# A helical minibinder at the surface of a VapC toxin

The target is a bacterial VapC family toxin from a type II toxin-antitoxin system.

Target sequence: MTARLLLDTNALLWWLADDGERLGAVARDRIADPDAAVYVSAISSTEIAIKQSIGKLRAPDDLADQVEANGFIELPLLIRHGSTLATLPCHHRDPFDRMLLAQASSEGLTLITGDRALAAYDVPLIPTWQ

Starting minibinder, 94 residues: GKTIKEKIKELDEEFKKAEKEVIKQGDKKLTPEVFTNMLIIYFFIDALEEEDFSDKVAEKMISILKKMIYYMDKDKKEFNKLLKEIREVVRKAN

Co-folded model of the target and the binder:
């Protein structure tokens, strides 16, 4: 059975930066598995653009090229993702993370995340801190 | 007059009311684009609540966000123009 993984925005950026301290071995081994389908959400591009423009995040200028070069699969935003978002409890303040959770739930993906607060949701997680 | 904190609270209430109205109108209004616009508005309201912007900057952000709430389900070009404006306001404040 092929692993189907969704990177949260930080996990994507840490992978691209080869940040072994923040992206731990468990997550790295799962992402590096050649049989894994690794998705990157279109919403991560929006999050990066906004947060970078206000100084809350740094990202490479060639993000789209790096996503393609890594063989990651772009996950578009679909109507059903929004419907799922509407059903999620408001445990977490970051709206981009809430949409990523909604996409993971809707598409049956395992979310790779460094945010321990997301464990409150009923979505399979792979933590980046292990 | 009203404090900045009171204005932010009123803005959040205005947004939640508008969000409920969009959800009530169903699939014709609840597109992925509209959801993304609502997420962007959530982000900036949250920033207003959590960060210490000057009163002048906060007033400007509130003014722009009121317009963004109005256009979030009505006009993509106008919403994106307002998004550029609020990003610049926050960028200059840093």
């Amino acid at each position: 059975m092929t692993a189907r993984l969704l990177l949260d925005t930080n996990a994507l950026l840490w992978w691209l930066a080869d940040d072994g301290e923040r992206l731990g071995a468990v997550a790295r081994d799962r992402i590096a598995d050649p049989d894994a389908a690794v998705y990157v959400s279109a919403i991560s591009s929006t999050e990066i653009a906004i947060k970078q423009s206000i100084g809350k995040l740094r990202a490479p200028d060639d993000l789209a090229d790096q996503v393609e070069a890594n063989g990651f699969i772009e996950l578009p935003l679909l109507i059903r993702h929004g419907s799922t978002l509407a059903t999620l409890p408001c445990h977490h303040r970051d709206p981009f993370d809430r949409m990523l959770l909604a996409q993971a739930s809707s598409e049956g993906l395992t979310l790779i995340t460094g945010d321990r607060a997301l464990a409150a949701y009923d979505v399979p997680l792979i933590p980046t801190w292990q | 007059g009203k404090t900045i904190k009171e204005k932010i609270k009123e803005l959040d209430e205005e947004f939640k009311k508008a969000e409920k109205e969009v959800i009530k109108q169903g699939d014709k209004k609840l597109t992925p684009e509209v959801f993304t616009n609502m997420l962007i508005i959530y982000f900036f309201i949250d920033a207003l609540e959590e960060e210490d912007f000057s009163d002048k900057v906060a007033e400007k952000m509130i003014s722009i966000l009121k317009k963004m709430i109005y256009y979030m389900d009505k006009d993509k070009k106008e919403f994106n123009k307002l998004l550029k404006e609020i990003r610049e306001v926050v960028r200059k404040a840093n």

The site is largely helical and nonpolar. The binder's second helix runs from target Leu77, Leu78, Ile79 and Gly82, across target Ile43, Pro95 and Met99, to target Ile50, Ile54 and Phe96. The binder's fourth helix meets target Ser53 and Ile54, while target Lys56 and Arg93 place positive charges in nearby loops.

All structures and outcomes described here are computed predictions, and none has been tested by experiment. Each mutant is compared with the template, the best design up to that point, which is initially the starting sequence.

## Along the second helix

The first mutant carries Asp46Tyr, in the binder's second helix, where the aspartate only grazes target Arg93. The replacement is predicted to be harmless but no improvement, and the template stays. The tyrosine lies against target Arg93, and binder Glu49 gains a salt bridge to the same arginine. These additions may only repay the cost of displacing water from charged groups.

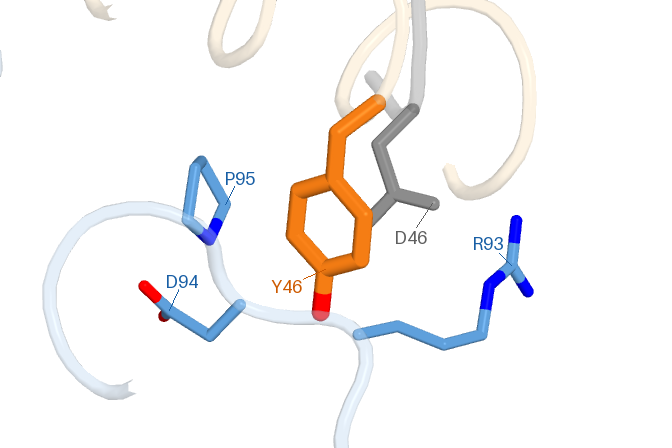
Asp46Tyr beside target Arg93, Asp94 and Pro95, with the old side chain gray, the new one orange and target residues blue. These views use one predicted model apiece and draw its polar contacts as dashes; the description keeps to bonds found in a majority of the models.

Leu39Tyr alters a second-helix leucine that nestles among target Ile43, Pro95 and Met99. The modelled interaction gets weaker, so leucine is retained. The mutant cannot be placed reliably on the target, leaving its contacts unknown. A long aromatic side chain with a polar tip probably fits this nonpolar patch less well.

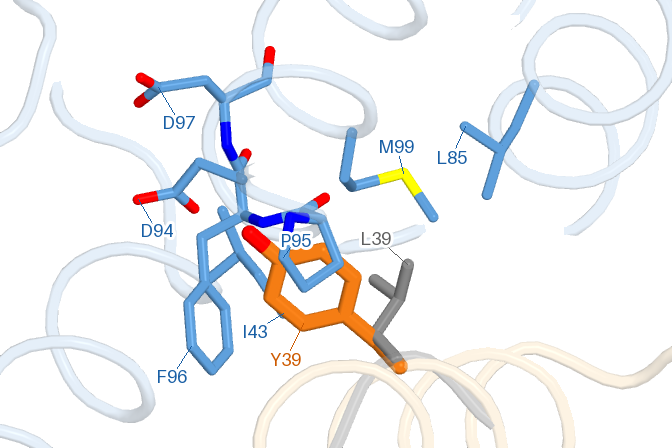
Leu39Tyr overlaid on the template's pose, among target residues including Ile43, Pro95, Phe96 and Met99.

Glu50Asp shortens an acidic residue at the end of the second helix that has no lasting contact with the target. The predicted effect is neutral, and the mutant is set aside. Aspartate finds no partner either. Elsewhere, binder Asp27 reaches target Ile79, binder Asp46 forms a salt bridge with target Arg93, and target Leu77 trades binder Pro32 for Phe35, all without evident net benefit.

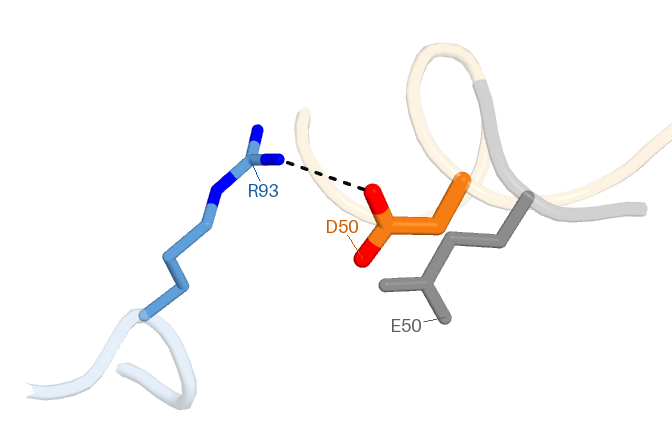
Glu50Asp shown with target Arg93.

Asp46Glu lengthens the binder side chain that brushes target Arg93, preserving its charge. The modelled interaction is about as strong as before, and aspartate stays. Glutamate also merely skims the arginine, so extra reach alone does not appear to establish an ion pair.

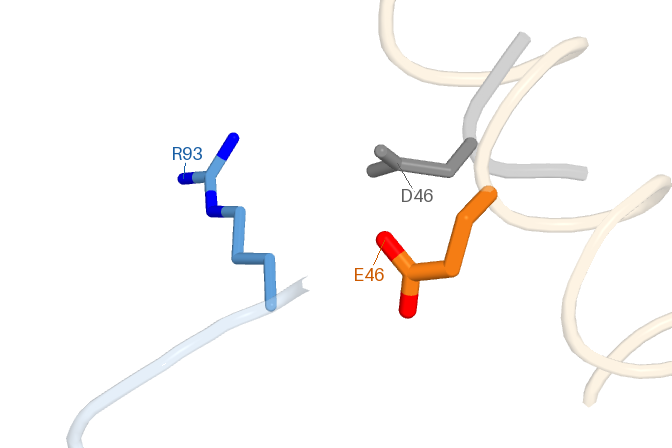
Asp46Glu next to target Arg93.

Near the beginning of the second helix, Pro32Tyr replaces a proline resting on target Leu77, Leu78 and Ile79. This is predicted to be harmful and is not adopted. No dependable bound arrangement emerges. Proline is compact and often suits a helix's first turn, so the loss could reflect either its fit or its restraint of the backbone.

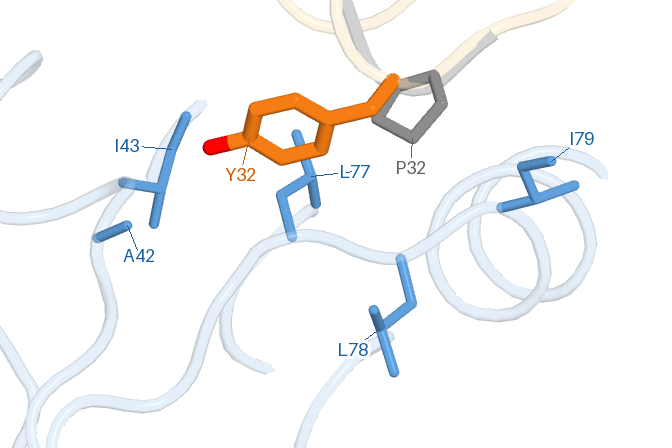
Pro32Tyr superimposed on the template's pose, with target Ala42, Ile43, Leu77, Leu78 and Ile79.

Ile40Val trims a carbon from a second-helix residue that touches target Thr46 and Ile50. Predicted binding hardly changes, and the template keeps isoleucine. Valine holds on to target Ile50 but loses Thr46, suggesting that the threonine contact contributes little.

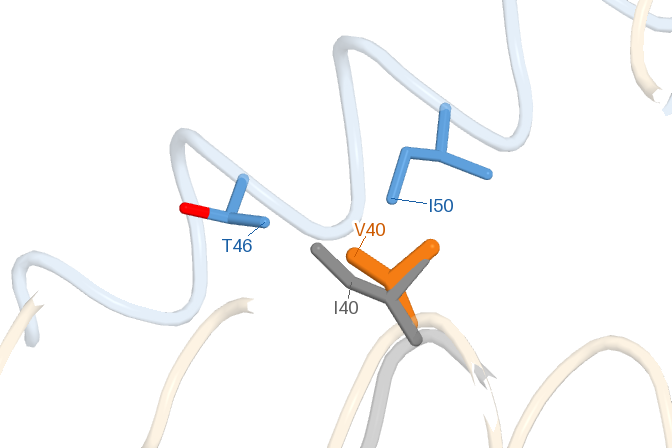
Ile40Val opposite target Thr46 and Ile50.

A double mutant combines Pro32Ile, at the proline against target Leu77, Leu78 and Ile79, with Arg91Thr, at a fourth-helix arginine in marginal contact with target Ser53 and Ile54. The predicted effect is negative, and neither replacement is kept. The bound geometry is uncertain. A preference for proline would agree with Pro32Tyr, but the threonine may share responsibility.

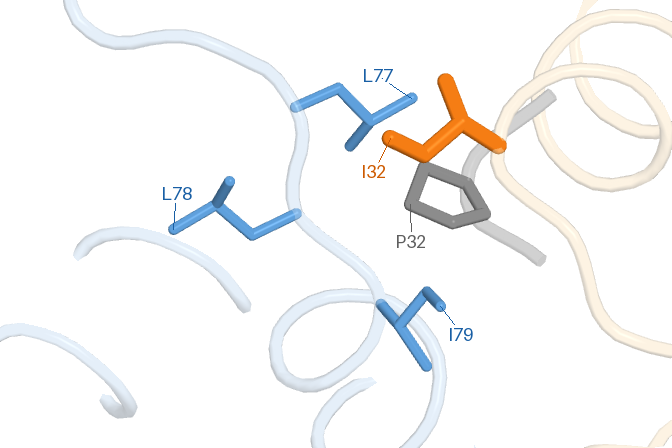
Pro32Ile with target Leu77, Leu78 and Ile79.

Leu39Lys comes together with Glu51Asp. The binder's leucine contacts target Ile43, Pro95 and Met99, while its glutamate, in the loop after the second helix, forms a salt bridge with target Lys56. The modelled interaction gets much weaker, and the template stands. There is no trustworthy complex to inspect. Burying lysine's charge among nonpolar groups is likely to be costly, and the shorter acid may fall short of its partner, but the two effects cannot be separated.

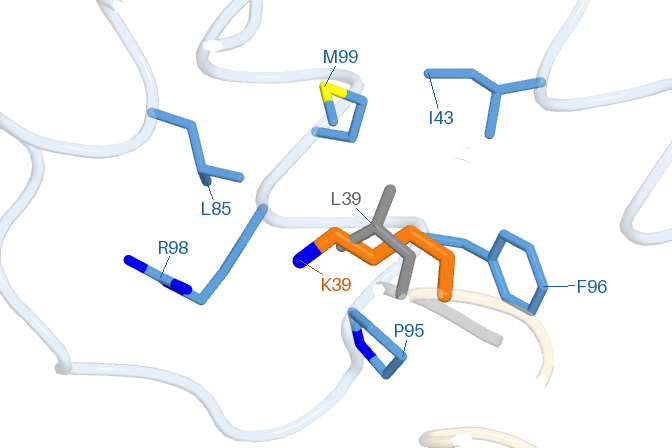
Leu39Lys among target residues including Ile43, Pro95, Arg98 and Met99.

## Around target Gly82

Ile23Tyr lies in the binder's first helix, where isoleucine makes no consistent contact with the target. The replacement is predicted to be helpful, and this mutant becomes the template. Tyrosine reaches target Ala86, and binder Phe35 adds contacts with target Leu77 and Leu78. The longer side chain probably spans a gap, extending the interface over a small residue that leaves room for a ring.

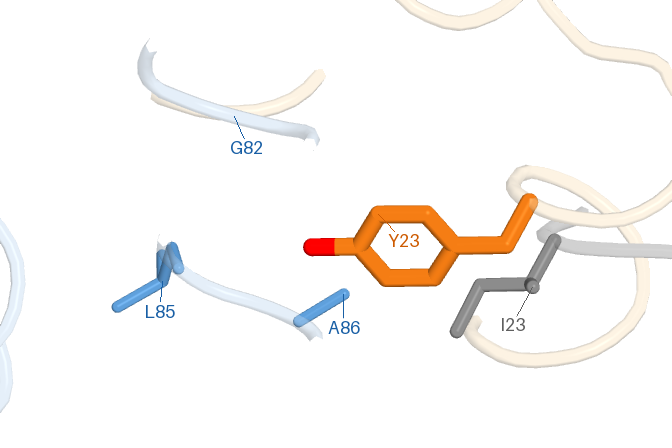
Ile23Tyr facing target Gly82, Leu85 and Ala86.

Leu30Met and Phe44Leu are made together. Binder Leu30 is a loop residue lightly touching target Ile79, Gly82 and Ser83, and binder Phe44 leans from the second helix onto target Ile50. The predicted effect is strongly negative, so both are discarded. The mutant has no well-defined placement. Reduced coverage of target Ile50 or a disturbed binder loop could each be responsible.

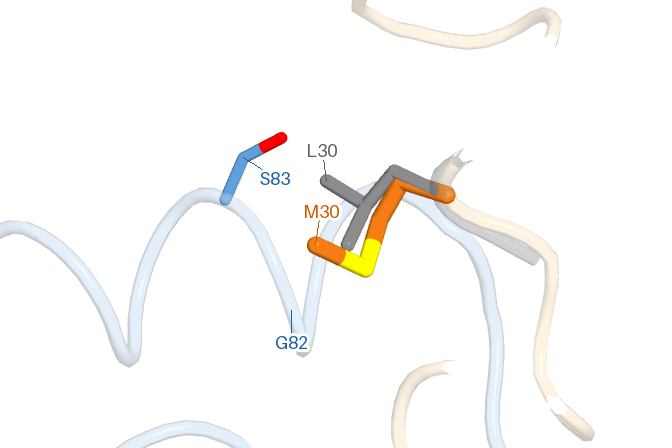
Leu30Met laid over the template's pose, near target Gly82 and Ser83.

In the same binder loop, Asp27Phe replaces an aspartate at the fringe of target Ile79. Predicted binding is far weaker, and aspartate remains. Although a ring beside isoleucine seems a natural match, no reliable pose shows such a contact. The loop may depend on a small polar residue for its shape or solvation.

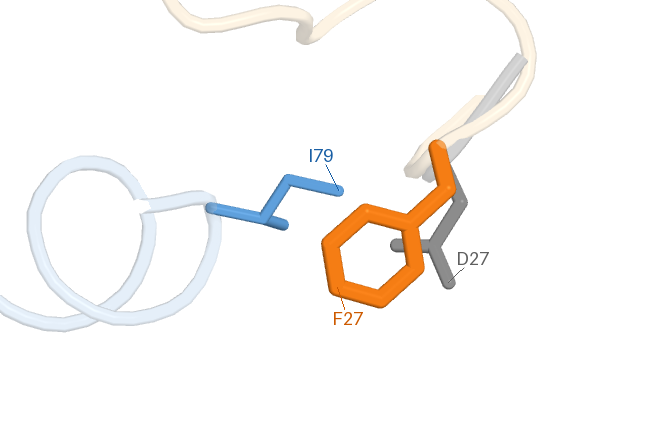
Asp27Phe overlaid on the template's pose, beside target Ile79.

Phe35Leu reduces a second-helix side chain that now meets target Leu77, Leu78, Gly82 and Met99. The modelled interaction gets stronger, and leucine joins Tyr23 in the template. It retains only target Leu77 and Gly82, and binder Pro32 loses target Leu78. However, binder Tyr23 now lies against target Gly82 and hydrogen bonds to its backbone, while binder Arg87 gains contact with target Ile54. Less bulk at position 35 may let the surrounding residues seat better.

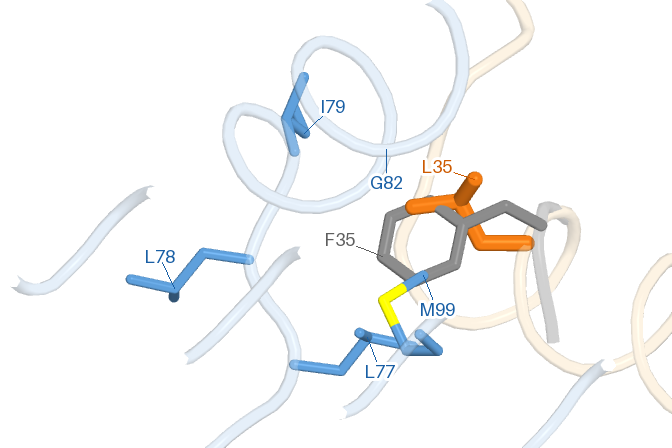
Phe35Leu with target Leu77, Leu78, Ile79, Gly82 and Met99.

## Target Pro95 and the two flanks

Tyr42Ala removes a ring from the second helix where it meets target Pro95. The predicted effect is positive, and alanine is carried forward. Its methyl group still touches the proline, so the contacts alone do not explain the gain. Relief of crowding and alanine's strong preference for helices are both plausible.

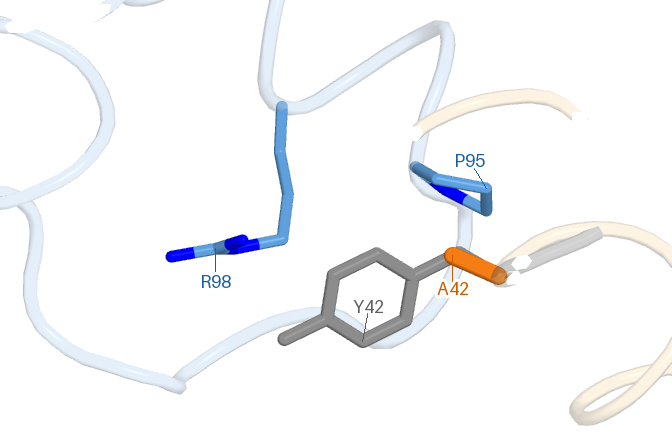
Tyr42Ala beside target Pro95 and Arg98.

At the binder's C terminus, Asn94Gln extends a residue that hydrogen bonds to the backbone of target Ile54. The modelled interaction holds steady, and the template is unchanged. Glutamine gives up the bond and only grazes that isoleucine, and binder Arg87 loses its packing there too. A bond at a chain end may be worth little when water can readily substitute.

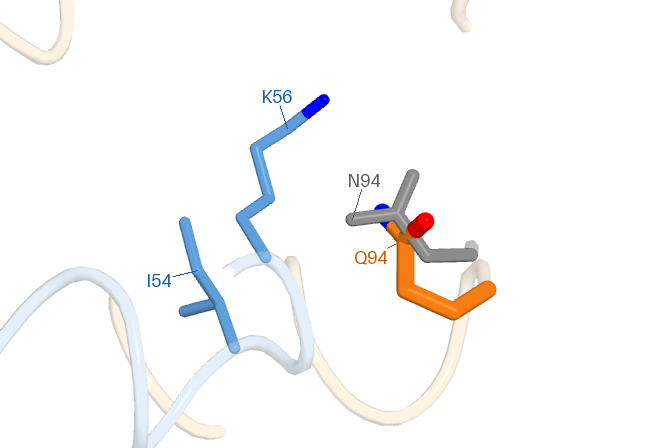
Asn94Gln near target Ile54 and Lys56.

Leu35Gln puts an amide in place of the binder leucine that sits against target Leu77 and Gly82. It is predicted to be harmless, without an advantage, so leucine stays. Glutamine preserves these contacts and hydrogen bonds to the backbone of target Leu78 and Gly82, while binder Leu30 settles against that glycine. The bonds probably offset the cost of taking the amide out of water. Like leucine, glutamine is also less bulky than the original phenylalanine.

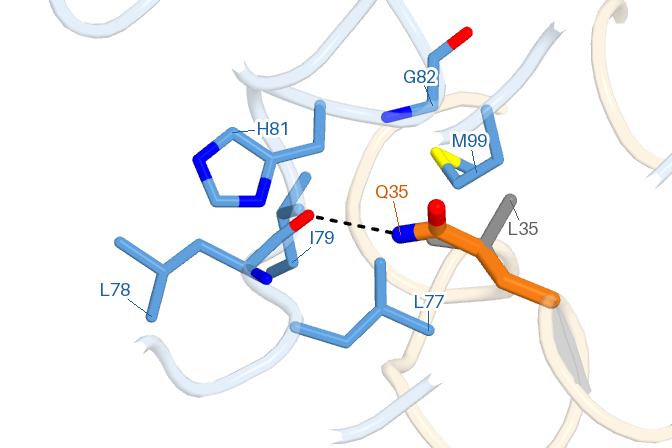
Leu35Gln among target residues including Leu77, Leu78, His81 and Gly82.

Asn94Ser shortens the binder's terminal asparagine, the hydrogen-bond partner of the target Ile54 backbone. The predicted effect is negligible, and serine is not adopted. It makes only a glancing contact with the isoleucine. Since both a longer and a shorter residue lose the bond without penalty, it appears dispensable.

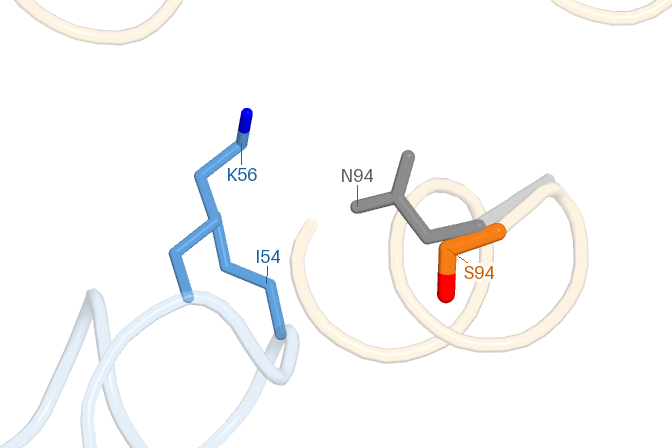
Asn94Ser near target Ile54 and Lys56.

## From target Ile54 to the Arg93 loop

Arg91Lys exchanges one basic residue for another in the fourth helix, where the current template's arginine rests on target Ile54. Predicted binding stays about level, and arginine is retained. Lysine only brushes target Ser53 and Ile54, which suggests that close packing from this position matters little.

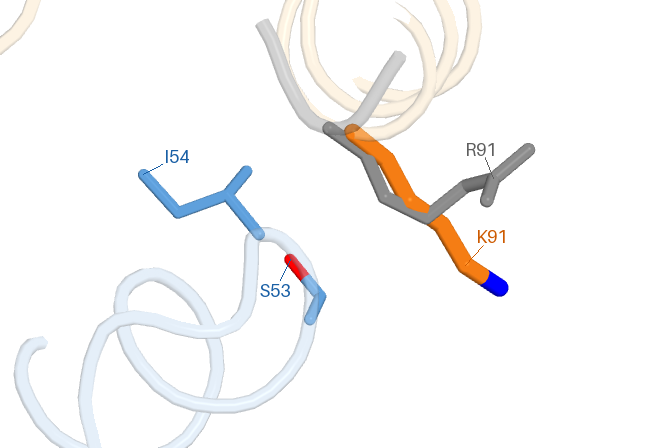
Arg91Lys alongside target Ser53 and Ile54.

Phe43Tyr and Asp46Met change neighbouring turns of the second helix. The phenylalanine lies among target Ile50, Lys51, Ile54 and Phe96, whereas the aspartate scarcely reaches target Arg93. Together they make the modelled interaction stronger, and both enter the template. Tyrosine keeps the same partners, while methionine stretches along target Arg93, Asp94 and Pro95. A flexible nonpolar chain may follow this loop better than the aspartate, glutamate or tyrosine seen at position 46. Neither replacement is tested alone, however, so the gain belongs to the pair.

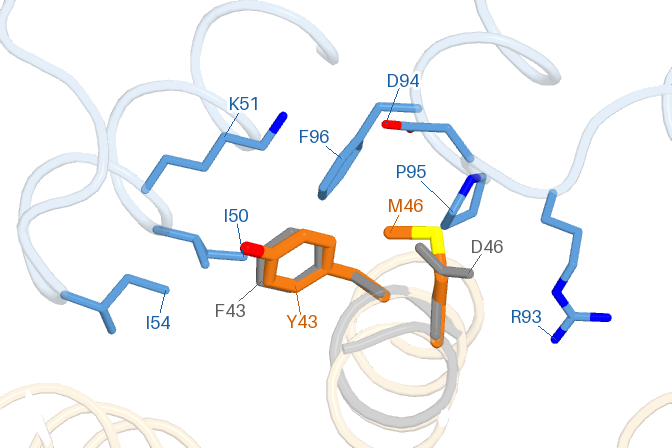
Phe43Tyr and Asp46Met with target Ile50, Lys51, Ile54, Arg93, Asp94, Pro95 and Phe96.

## The interface as a whole

The best design combines Ile23Tyr, Phe35Leu, Tyr42Ala, Phe43Tyr and Asp46Met. Its predicted interaction is far stronger than that of the starting design, and its interface is modelled with confidence.

Final sequence: GKTIKEKIKELDEEFKKAEKEVYKQGDKKLTPEVLTNMLIIAYFIMALEEEDFSDKVAEKMISILKKMIYYMDKDKKEFNKLLKEIREVVRKAN

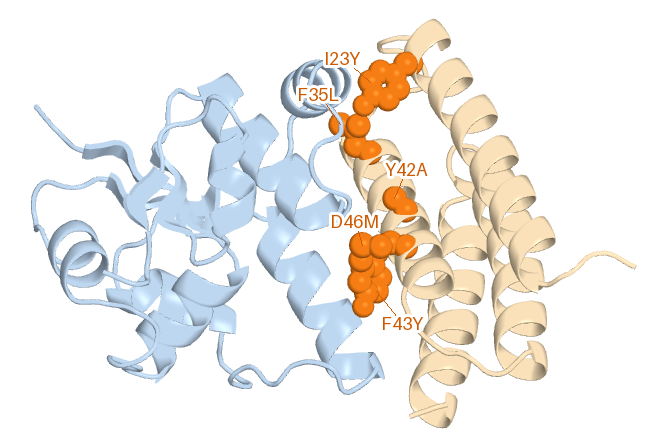
The whole final complex, with the target pale blue, the binder pale orange and side chains that differ from the start as orange spheres.

The predictions favor a mostly nonpolar face on the binder's second helix, with each side chain sized to its place. Binder Leu39 covers target Ile43, Pro95 and Met99, and an aromatic ring at binder position 43 joins Ile40 and Phe44 around target Ile50, with valine tolerated at 40. Proline is preferred at binder position 32, leucine or glutamine over phenylalanine at 35, and alanine over tyrosine at 42.

Around this core, they favor a tyrosine at binder position 23 to reach target Gly82 and Ala86, and binder Met46, in company with Tyr43, along the target's Arg93 loop. Binder Glu49 and Glu51 pair with target Arg93 and Lys56, although their separate worth is untested. Binder positions 50, 91 and 94 accept similar polar residues with little predicted effect.

The predictions argue against tyrosine at binder positions 32 and 39 and phenylalanine at 27. Lysine at 39 and leucine at 44 also warrant caution, though each is seen only in a double mutant. On this surface, added contacts do not reliably strengthen the modelled interaction, and a smaller side chain can serve better than a larger one.